The site on this target, a 2Fe-2S ferredoxin-type domain-containing protein from Chlamydiota, posed a mixed chemical problem. Hydrophobic side chains lay among acidic and basic ones, so a binder had to cover nonpolar surface while accommodating charges of both signs. The binder was a nanobody (VHH) of 123 residues. All structures and binding effects described here were computed, and none was measured.

Target sequence: MVKIKFHQAQKELNVSSGSEFLDIPGLPIQFGCKHGTCGTCSIRILCGMENLTKISPREGQTLKQKDLDPTHRLACQCAINGPVEIF

Starting nanobody: QVQLVETGGGLVQAGGSLRLSCAASGSTSSVLQYGWFRQAPGKEREFVATIFRRDGATYYADSVKGRFTISRDNGKNMVYLQMHSLKPEDTAIYYCAANTVSYDEGITYKEYWGQGTQVTVSS

Residues are numbered sequentially along each chain, not by an antibody scheme. Every mutation was made in the nanobody and judged against the working design, the best one up to that point.

## Step 1: Gln33Val and Asp55Asn

The nanobody with Gln33Val and Asp55Asn was a weaker predicted binder than the starting design, which was retained. Gln33 in CDR1 had hydrogen-bonded to the backbone of target Leu46, and Asp55 in CDR2 had formed a salt bridge with target Arg44. Valine has no polar side chain and asparagine no charge, but the variant could not be placed reliably, and neither mutation could be singled out.

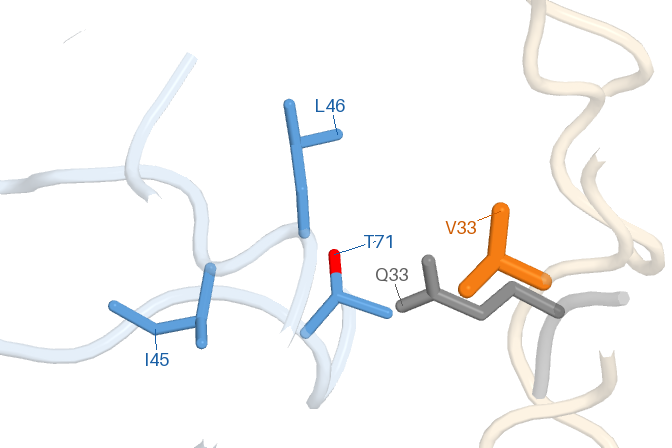
Gln33Val beside target Ile45, Leu46 and Thr71, with the old side chain gray, the new one orange and target residues blue. Only one of the repeated predictions is pictured each time, with dashes for its possible hydrogen bonds; the text goes by what most predictions agree on, which may be fewer bonds.

## Step 2: Ile107Gly and Glu111Thr

Ile107Gly and Glu111Thr, both in CDR3, appeared to boost predicted binding and were carried forward. Glu111 had contacted target Cys47 and the Gly48 backbone, but sat near the like charge of target Glu50. Neutral Thr111 hydrogen-bonded to that glutamate instead. Ile107 had rested against target Ile55, which glycine only grazed. Relief of repulsion was a plausible explanation, although the pair shared the credit.

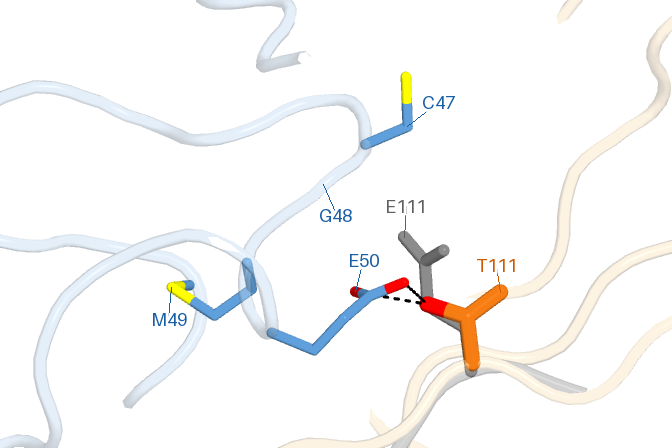
Glu111Thr beside target Cys47, Gly48, Met49 and Glu50.

## Step 3: Asp55Tyr

Compared with the working design, Asp55Tyr was predicted to be far worse. A bulky, neutral ring replaced the carboxylate that had paired with target Arg44, and no dependable binding arrangement emerged. As in step 1, this suggested that the salt bridge helped to anchor CDR2.

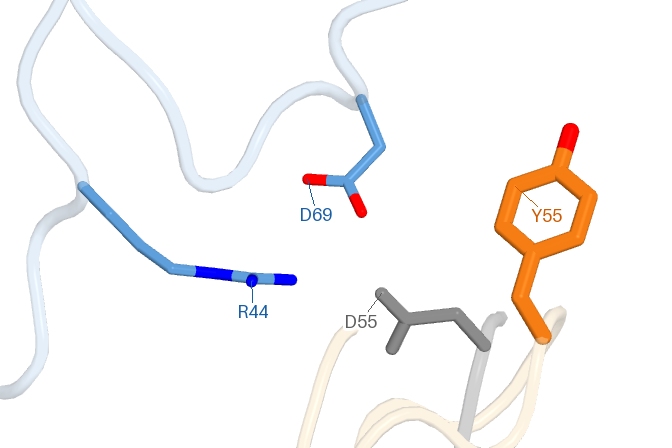
Asp55Tyr beside target Arg44 and Asp69.

## Step 4: Tyr103Asn

The Tyr103Asn variant was expected to bind more weakly than the working design. Tyr103 in CDR3 had only brushed target Pro70, and asparagine made no persistent contact. So light a touch did not fully explain the loss; the ring may also have supported the loop.

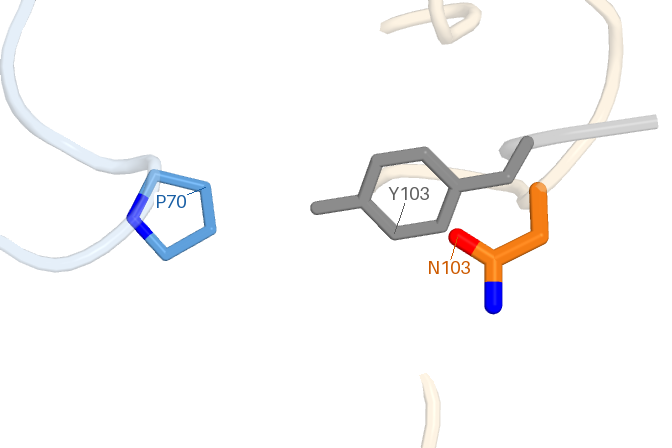
Tyr103Asn beside target Pro70.

## Step 5: Leu32Tyr and Gly106Pro

With Leu32Tyr and Gly106Pro, predicted binding weakened. Tyr32 in CDR1 lay against target Pro70 and Thr71 as leucine had, and Pro106 in CDR3 skimmed target Lys54 and Ile55 as glycine had. Proline restricts a backbone and tyrosine needs more room, but the contacts themselves offered no explanation.

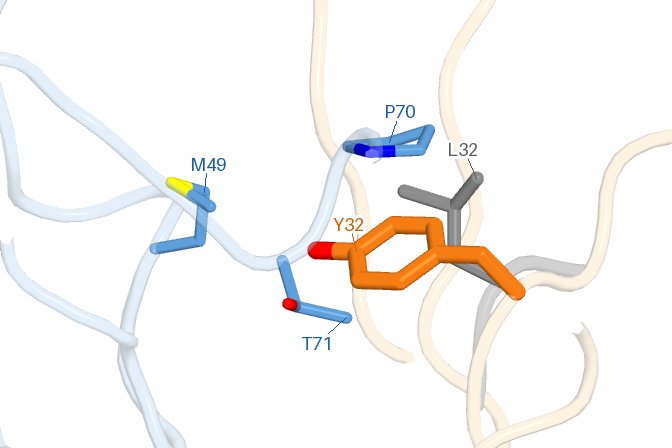
Leu32Tyr beside target Met49, Pro70 and Thr71.

## Step 6: Lys110Arg

Taken on its own, Lys110Arg favored binding in the prediction, and it joined the working design. Lys110 in CDR3 had made glancing contact with target Glu50, whereas arginine had no steady partner. Framework Phe47 gained contact with target Cys47, so any benefit was probably indirect.

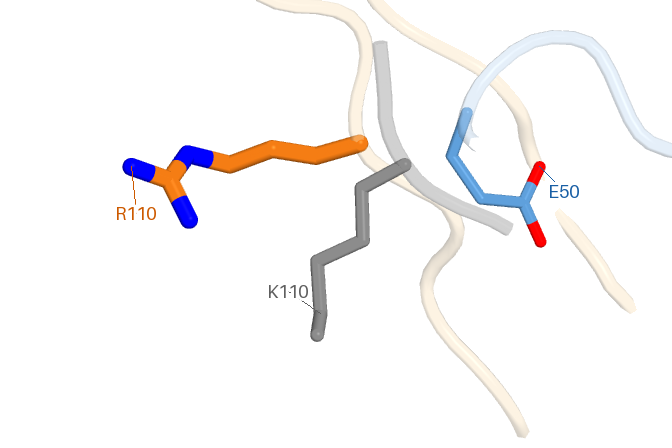
Lys110Arg beside target Glu50.

## Step 7: Tyr59Ile

The nanobody carrying Tyr59Ile was a much weaker predicted binder. Tyr59 in CDR2 had spanned target Leu46 and Phe87, while isoleucine reached only Phe87. Nearby, the binder's Phe52 also lost target Leu46, although Phe47 gained it. Hydrophobicity alone was apparently insufficient without the reach of the ring.

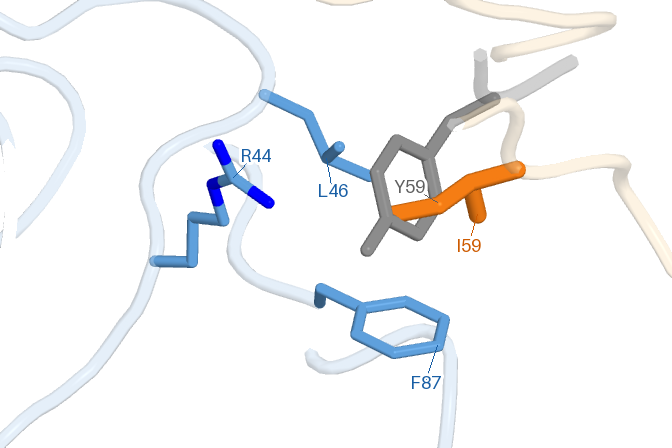
Tyr59Ile beside target Arg44, Leu46 and Phe87.

## Step 8: Asn99Thr

Asn99Thr appeared to strengthen modelled binding and was kept. Asn99 in CDR3 had lacked a stable contact, and threonine merely grazed target Met49. Elsewhere, the binder's Gln33 gained a hydrogen bond to the backbone of target Ile45, and its Phe47 and Thr50 settled against target Leu46. The β-branched threonine may have helped by seating these residues better.

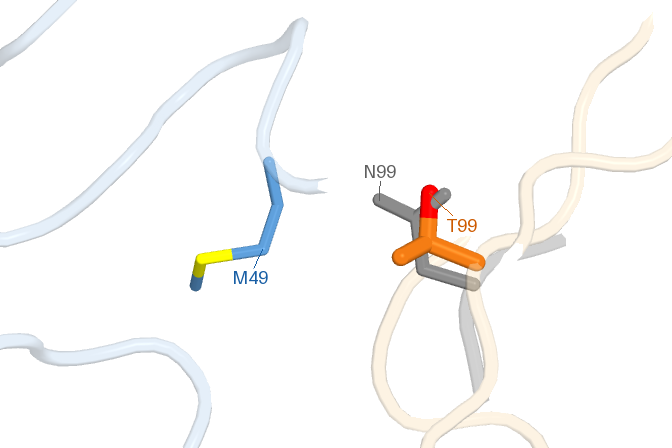
Asn99Thr beside target Met49.

## Step 9: Thr50Ser

Against the new working design, Thr50Ser was computed to be far worse. Thr50 in CDR2 had pressed against target Leu46, which serine, lacking the methyl group, scarcely reached. A backbone hydrogen bond between the binder's Gly107 and target Ile55, present in the working design by then, also disappeared. A small gap beside the leucine seemed to unsettle distant contacts.

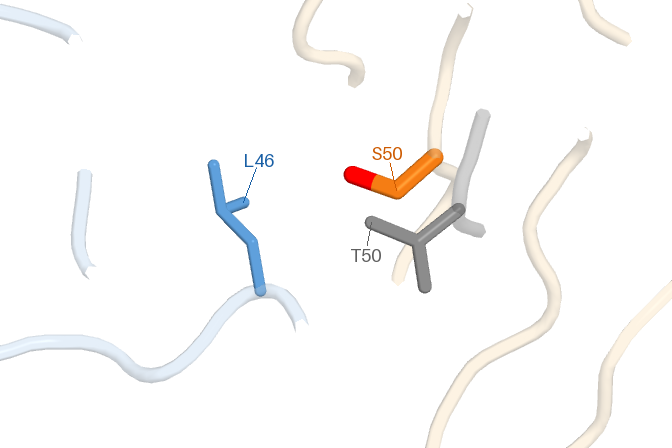
Thr50Ser beside target Leu46.

## Step 10: Asp55Arg

The Asp55Arg variant was predicted to bind far more weakly. The reversed charge gave up target Arg44 and paired with target Asp67. The nanobody shifted, and its Thr50 and Phe52 lost their contacts with target Leu46 and Arg44, respectively. A salt bridge in a different place apparently could not substitute for the original.

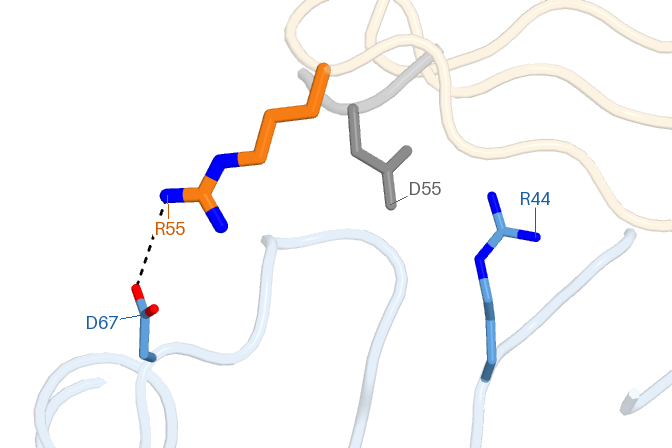
Asp55Arg beside target Arg44 and Asp67.

## Step 11: Arg54Tyr and Tyr103Phe

For Arg54Tyr with Tyr103Phe, the prediction was weakened binding. Arg54 in CDR2 had formed a salt bridge with target Asp67 and lain against Asp69; tyrosine kept only the latter contact. Phe103 still brushed target Ile55 but no longer Pro70. The lost charge pair was the likelier cause, though it was not tested separately.

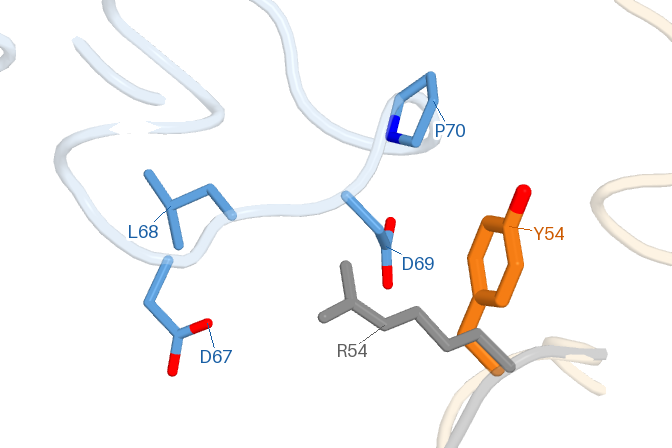
Arg54Tyr beside target Asp67, Leu68, Asp69 and Pro70.

## Step 12: Phe52Leu and Gly106Ser

Taken together, Phe52Leu and Gly106Ser strongly disfavored predicted binding. Phe52 in CDR2 had been nestled among target Arg44, Leu46 and Thr71, but leucine met only target Asp69. Ser106 retained a faint touch on target Lys54. The nanobody moved, breaking the salt bridge from its Asp55 to target Arg44, and the two mutations could not be separated here.

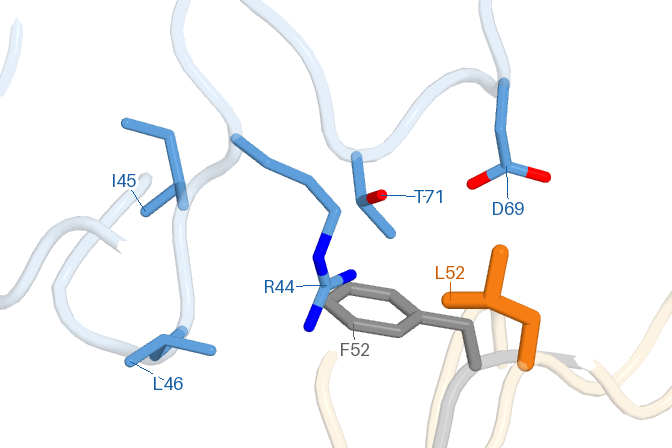
Phe52Leu beside target Arg44, Ile45, Leu46, Asp69 and Thr71.

## Step 13: Tyr109Leu

With Tyr109Leu, the nanobody was a far poorer predicted binder. Tyr109 in CDR3 had fitted among target Met49, Ile55, Pro70 and Arg73, hydrogen-bonding to the Pro70 backbone. Leucine kept Met49 and Ile55 and added target Glu50, but lost Pro70 and Arg73. The pocket seemed to need a long ring with a polar tip.

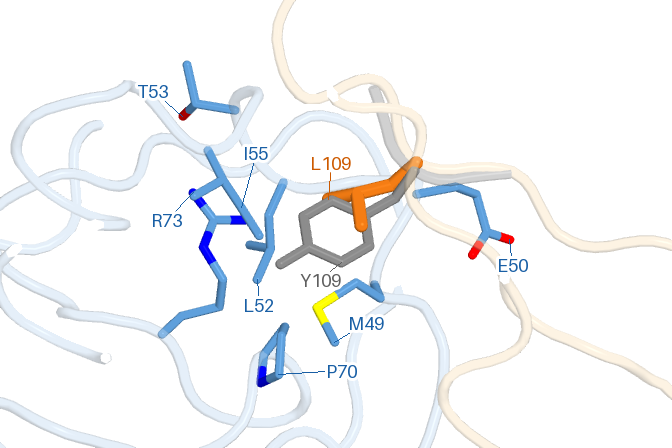
Tyr109Leu beside target Met49, Glu50, Ile55, Pro70 and Arg73.

## Step 14: Phe52Leu

Phe52Leu alone appeared to compromise modelled binding severely. Leucine contacted target Asp69 and Thr71 but left Arg44 and Leu46, and the binder's Asp55 again lost its salt bridge. This mutation was therefore sufficient for a loss like that in step 12. A flat ring can lie along an arginine, and Phe52 may have held target Arg44 in place for pairing.

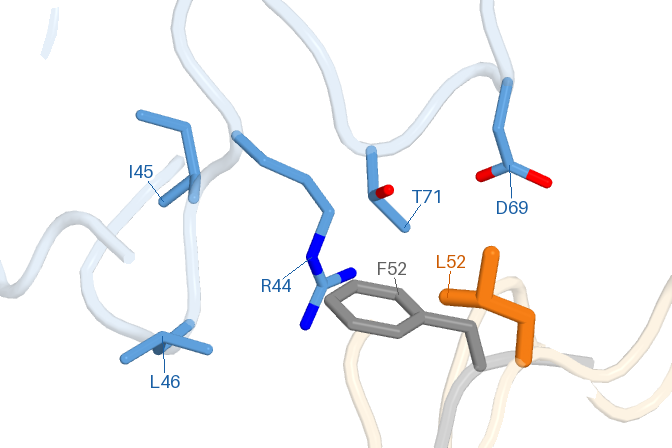
Phe52Leu beside target Arg44, Leu46, Asp69 and Thr71.

## Step 15: Arg53Val and Val101Ile

Arg53Val with Val101Ile was predicted to be about equivalent to the working design and was not adopted. Position 53 in CDR2 had no lasting target contact with either side chain. In CDR3, Ile101 touched target Ile55 and Pro70 as lightly as valine had. Both positions seemed peripheral.

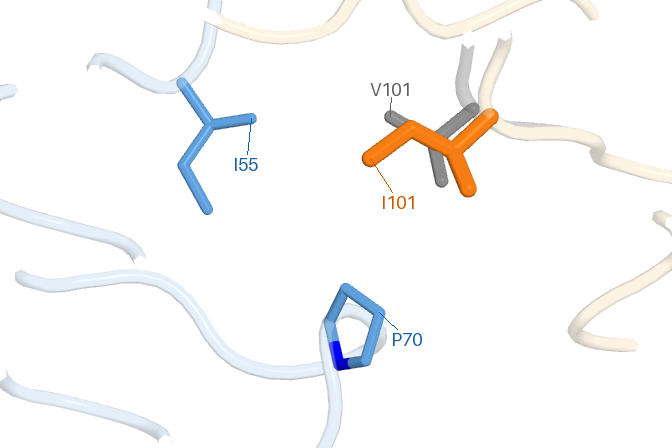
Val101Ile beside target Ile55 and Pro70.

## Step 16: Tyr109Met

The Tyr109Met variant was expected to bind much more weakly. Of the tyrosine's partners, methionine retained only target Met49, and the backbone hydrogen bond from the binder's Gly107 to target Ile55 was lost too. Neither a flexible chain nor the earlier branched one replaced tyrosine, although these steps did not distinguish the value of its ring from that of its hydroxyl.

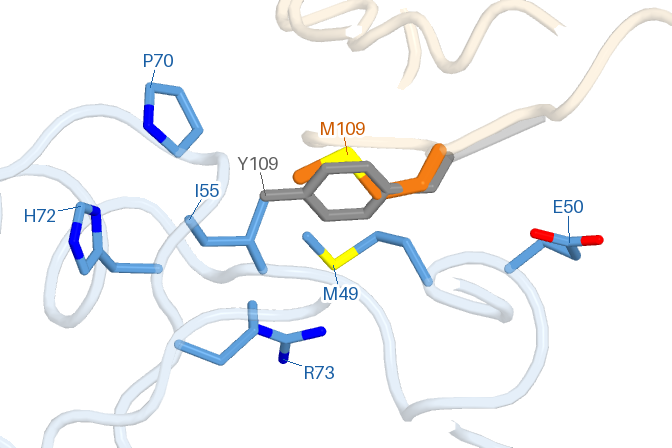
Tyr109Met beside target Met49, Glu50, Ile55, Pro70 and Arg73.

## Step 17: Gly107Tyr and Thr111Asp

Under Gly107Tyr and Thr111Asp, predicted binding fell sharply. Tyr107 leaned on target Ile55 and Pro70 but lacked glycine's backbone hydrogen bond, and the binder's Tyr109 lost target Ile55 and Arg73. Asp111 made hydrogen bonds to target Gly48 and Glu50, yet put negative charge beside Glu50 again. Crowding and repulsion were both plausible, and both agreed with step 2.

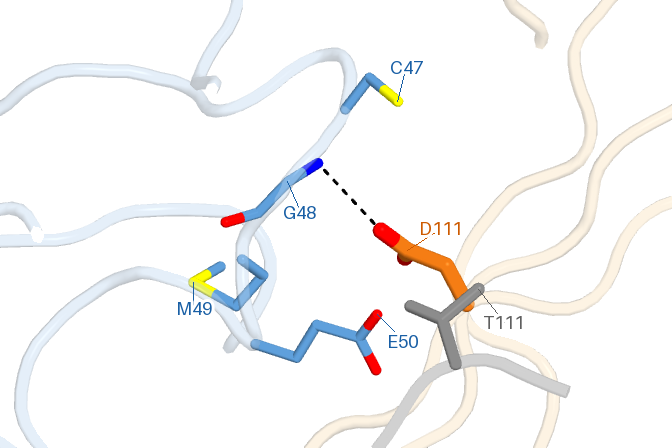
Thr111Asp beside target Cys47, Gly48, Met49 and Glu50.

## Step 18: Gln33Leu

Taken on its own, Gln33Leu greatly disfavored computed binding. The glutamine amide had hydrogen-bonded to the backbone of target Ile45 and Leu46, whereas leucine only skimmed those residues and Thr71. Despite its hydrophobic side chains, this stretch of target strand apparently needed a polar partner for its backbone, consistent with step 1.

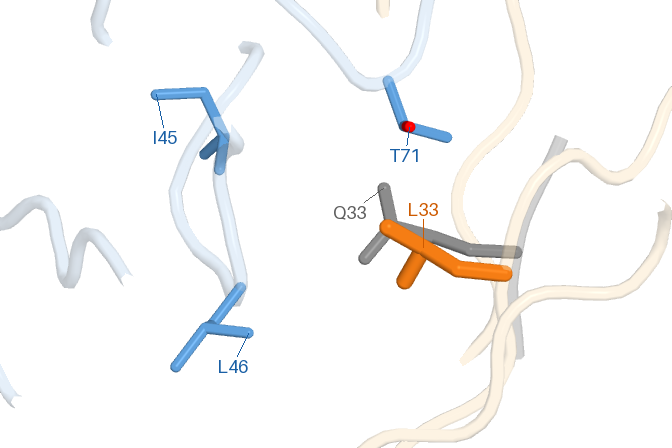
Gln33Leu beside target Ile45, Leu46 and Thr71.

## The resulting design

The best design overall was that of step 8, carrying Asn99Thr, Ile107Gly, Lys110Arg and Glu111Thr, all in CDR3. It was predicted to bind far better than the start, with a confidently modelled interface.

Final nanobody: QVQLVETGGGLVQAGGSLRLSCAASGSTSSVLQYGWFRQAPGKEREFVATIFRRDGATYYADSVKGRFTISRDNGKNMVYLQMHSLKPEDTAIYYCAATTVSYDEGGTYRTYWGQGTQVTVSS

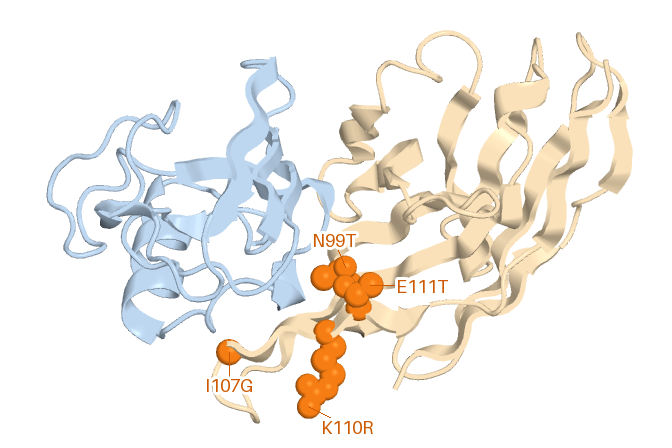
The whole final complex, with the target pale blue, the binder pale orange and side chains that differ from the start as orange spheres.

## What the target wanted

Around target Leu46, the predictions favored close nonpolar packing: aromatic rings at binder positions 52 and 59 and the methyl group of Thr50, alongside framework Phe47. They also favored polar partners in specific places, namely Gln33 for the target's Ile45 and Leu46 backbone, Asp55 for target Arg44 and, less certainly, Arg54 for target Asp67.

In CDR3, they favored Tyr109 among target Met49, Ile55, Pro70 and Arg73, with Gly107 and a neutral Thr111 next to target Glu50, the last two supported only as a pair. Thr99 and Arg110 seemed to help indirectly.

The changes to avoid, on these predictions, were aliphatic replacements for the rings at 52, 59 and 109, a smaller residue at 50, a nonpolar one at 33, loss of the acid at 55, and bulk at 107 combined with an acid at 111.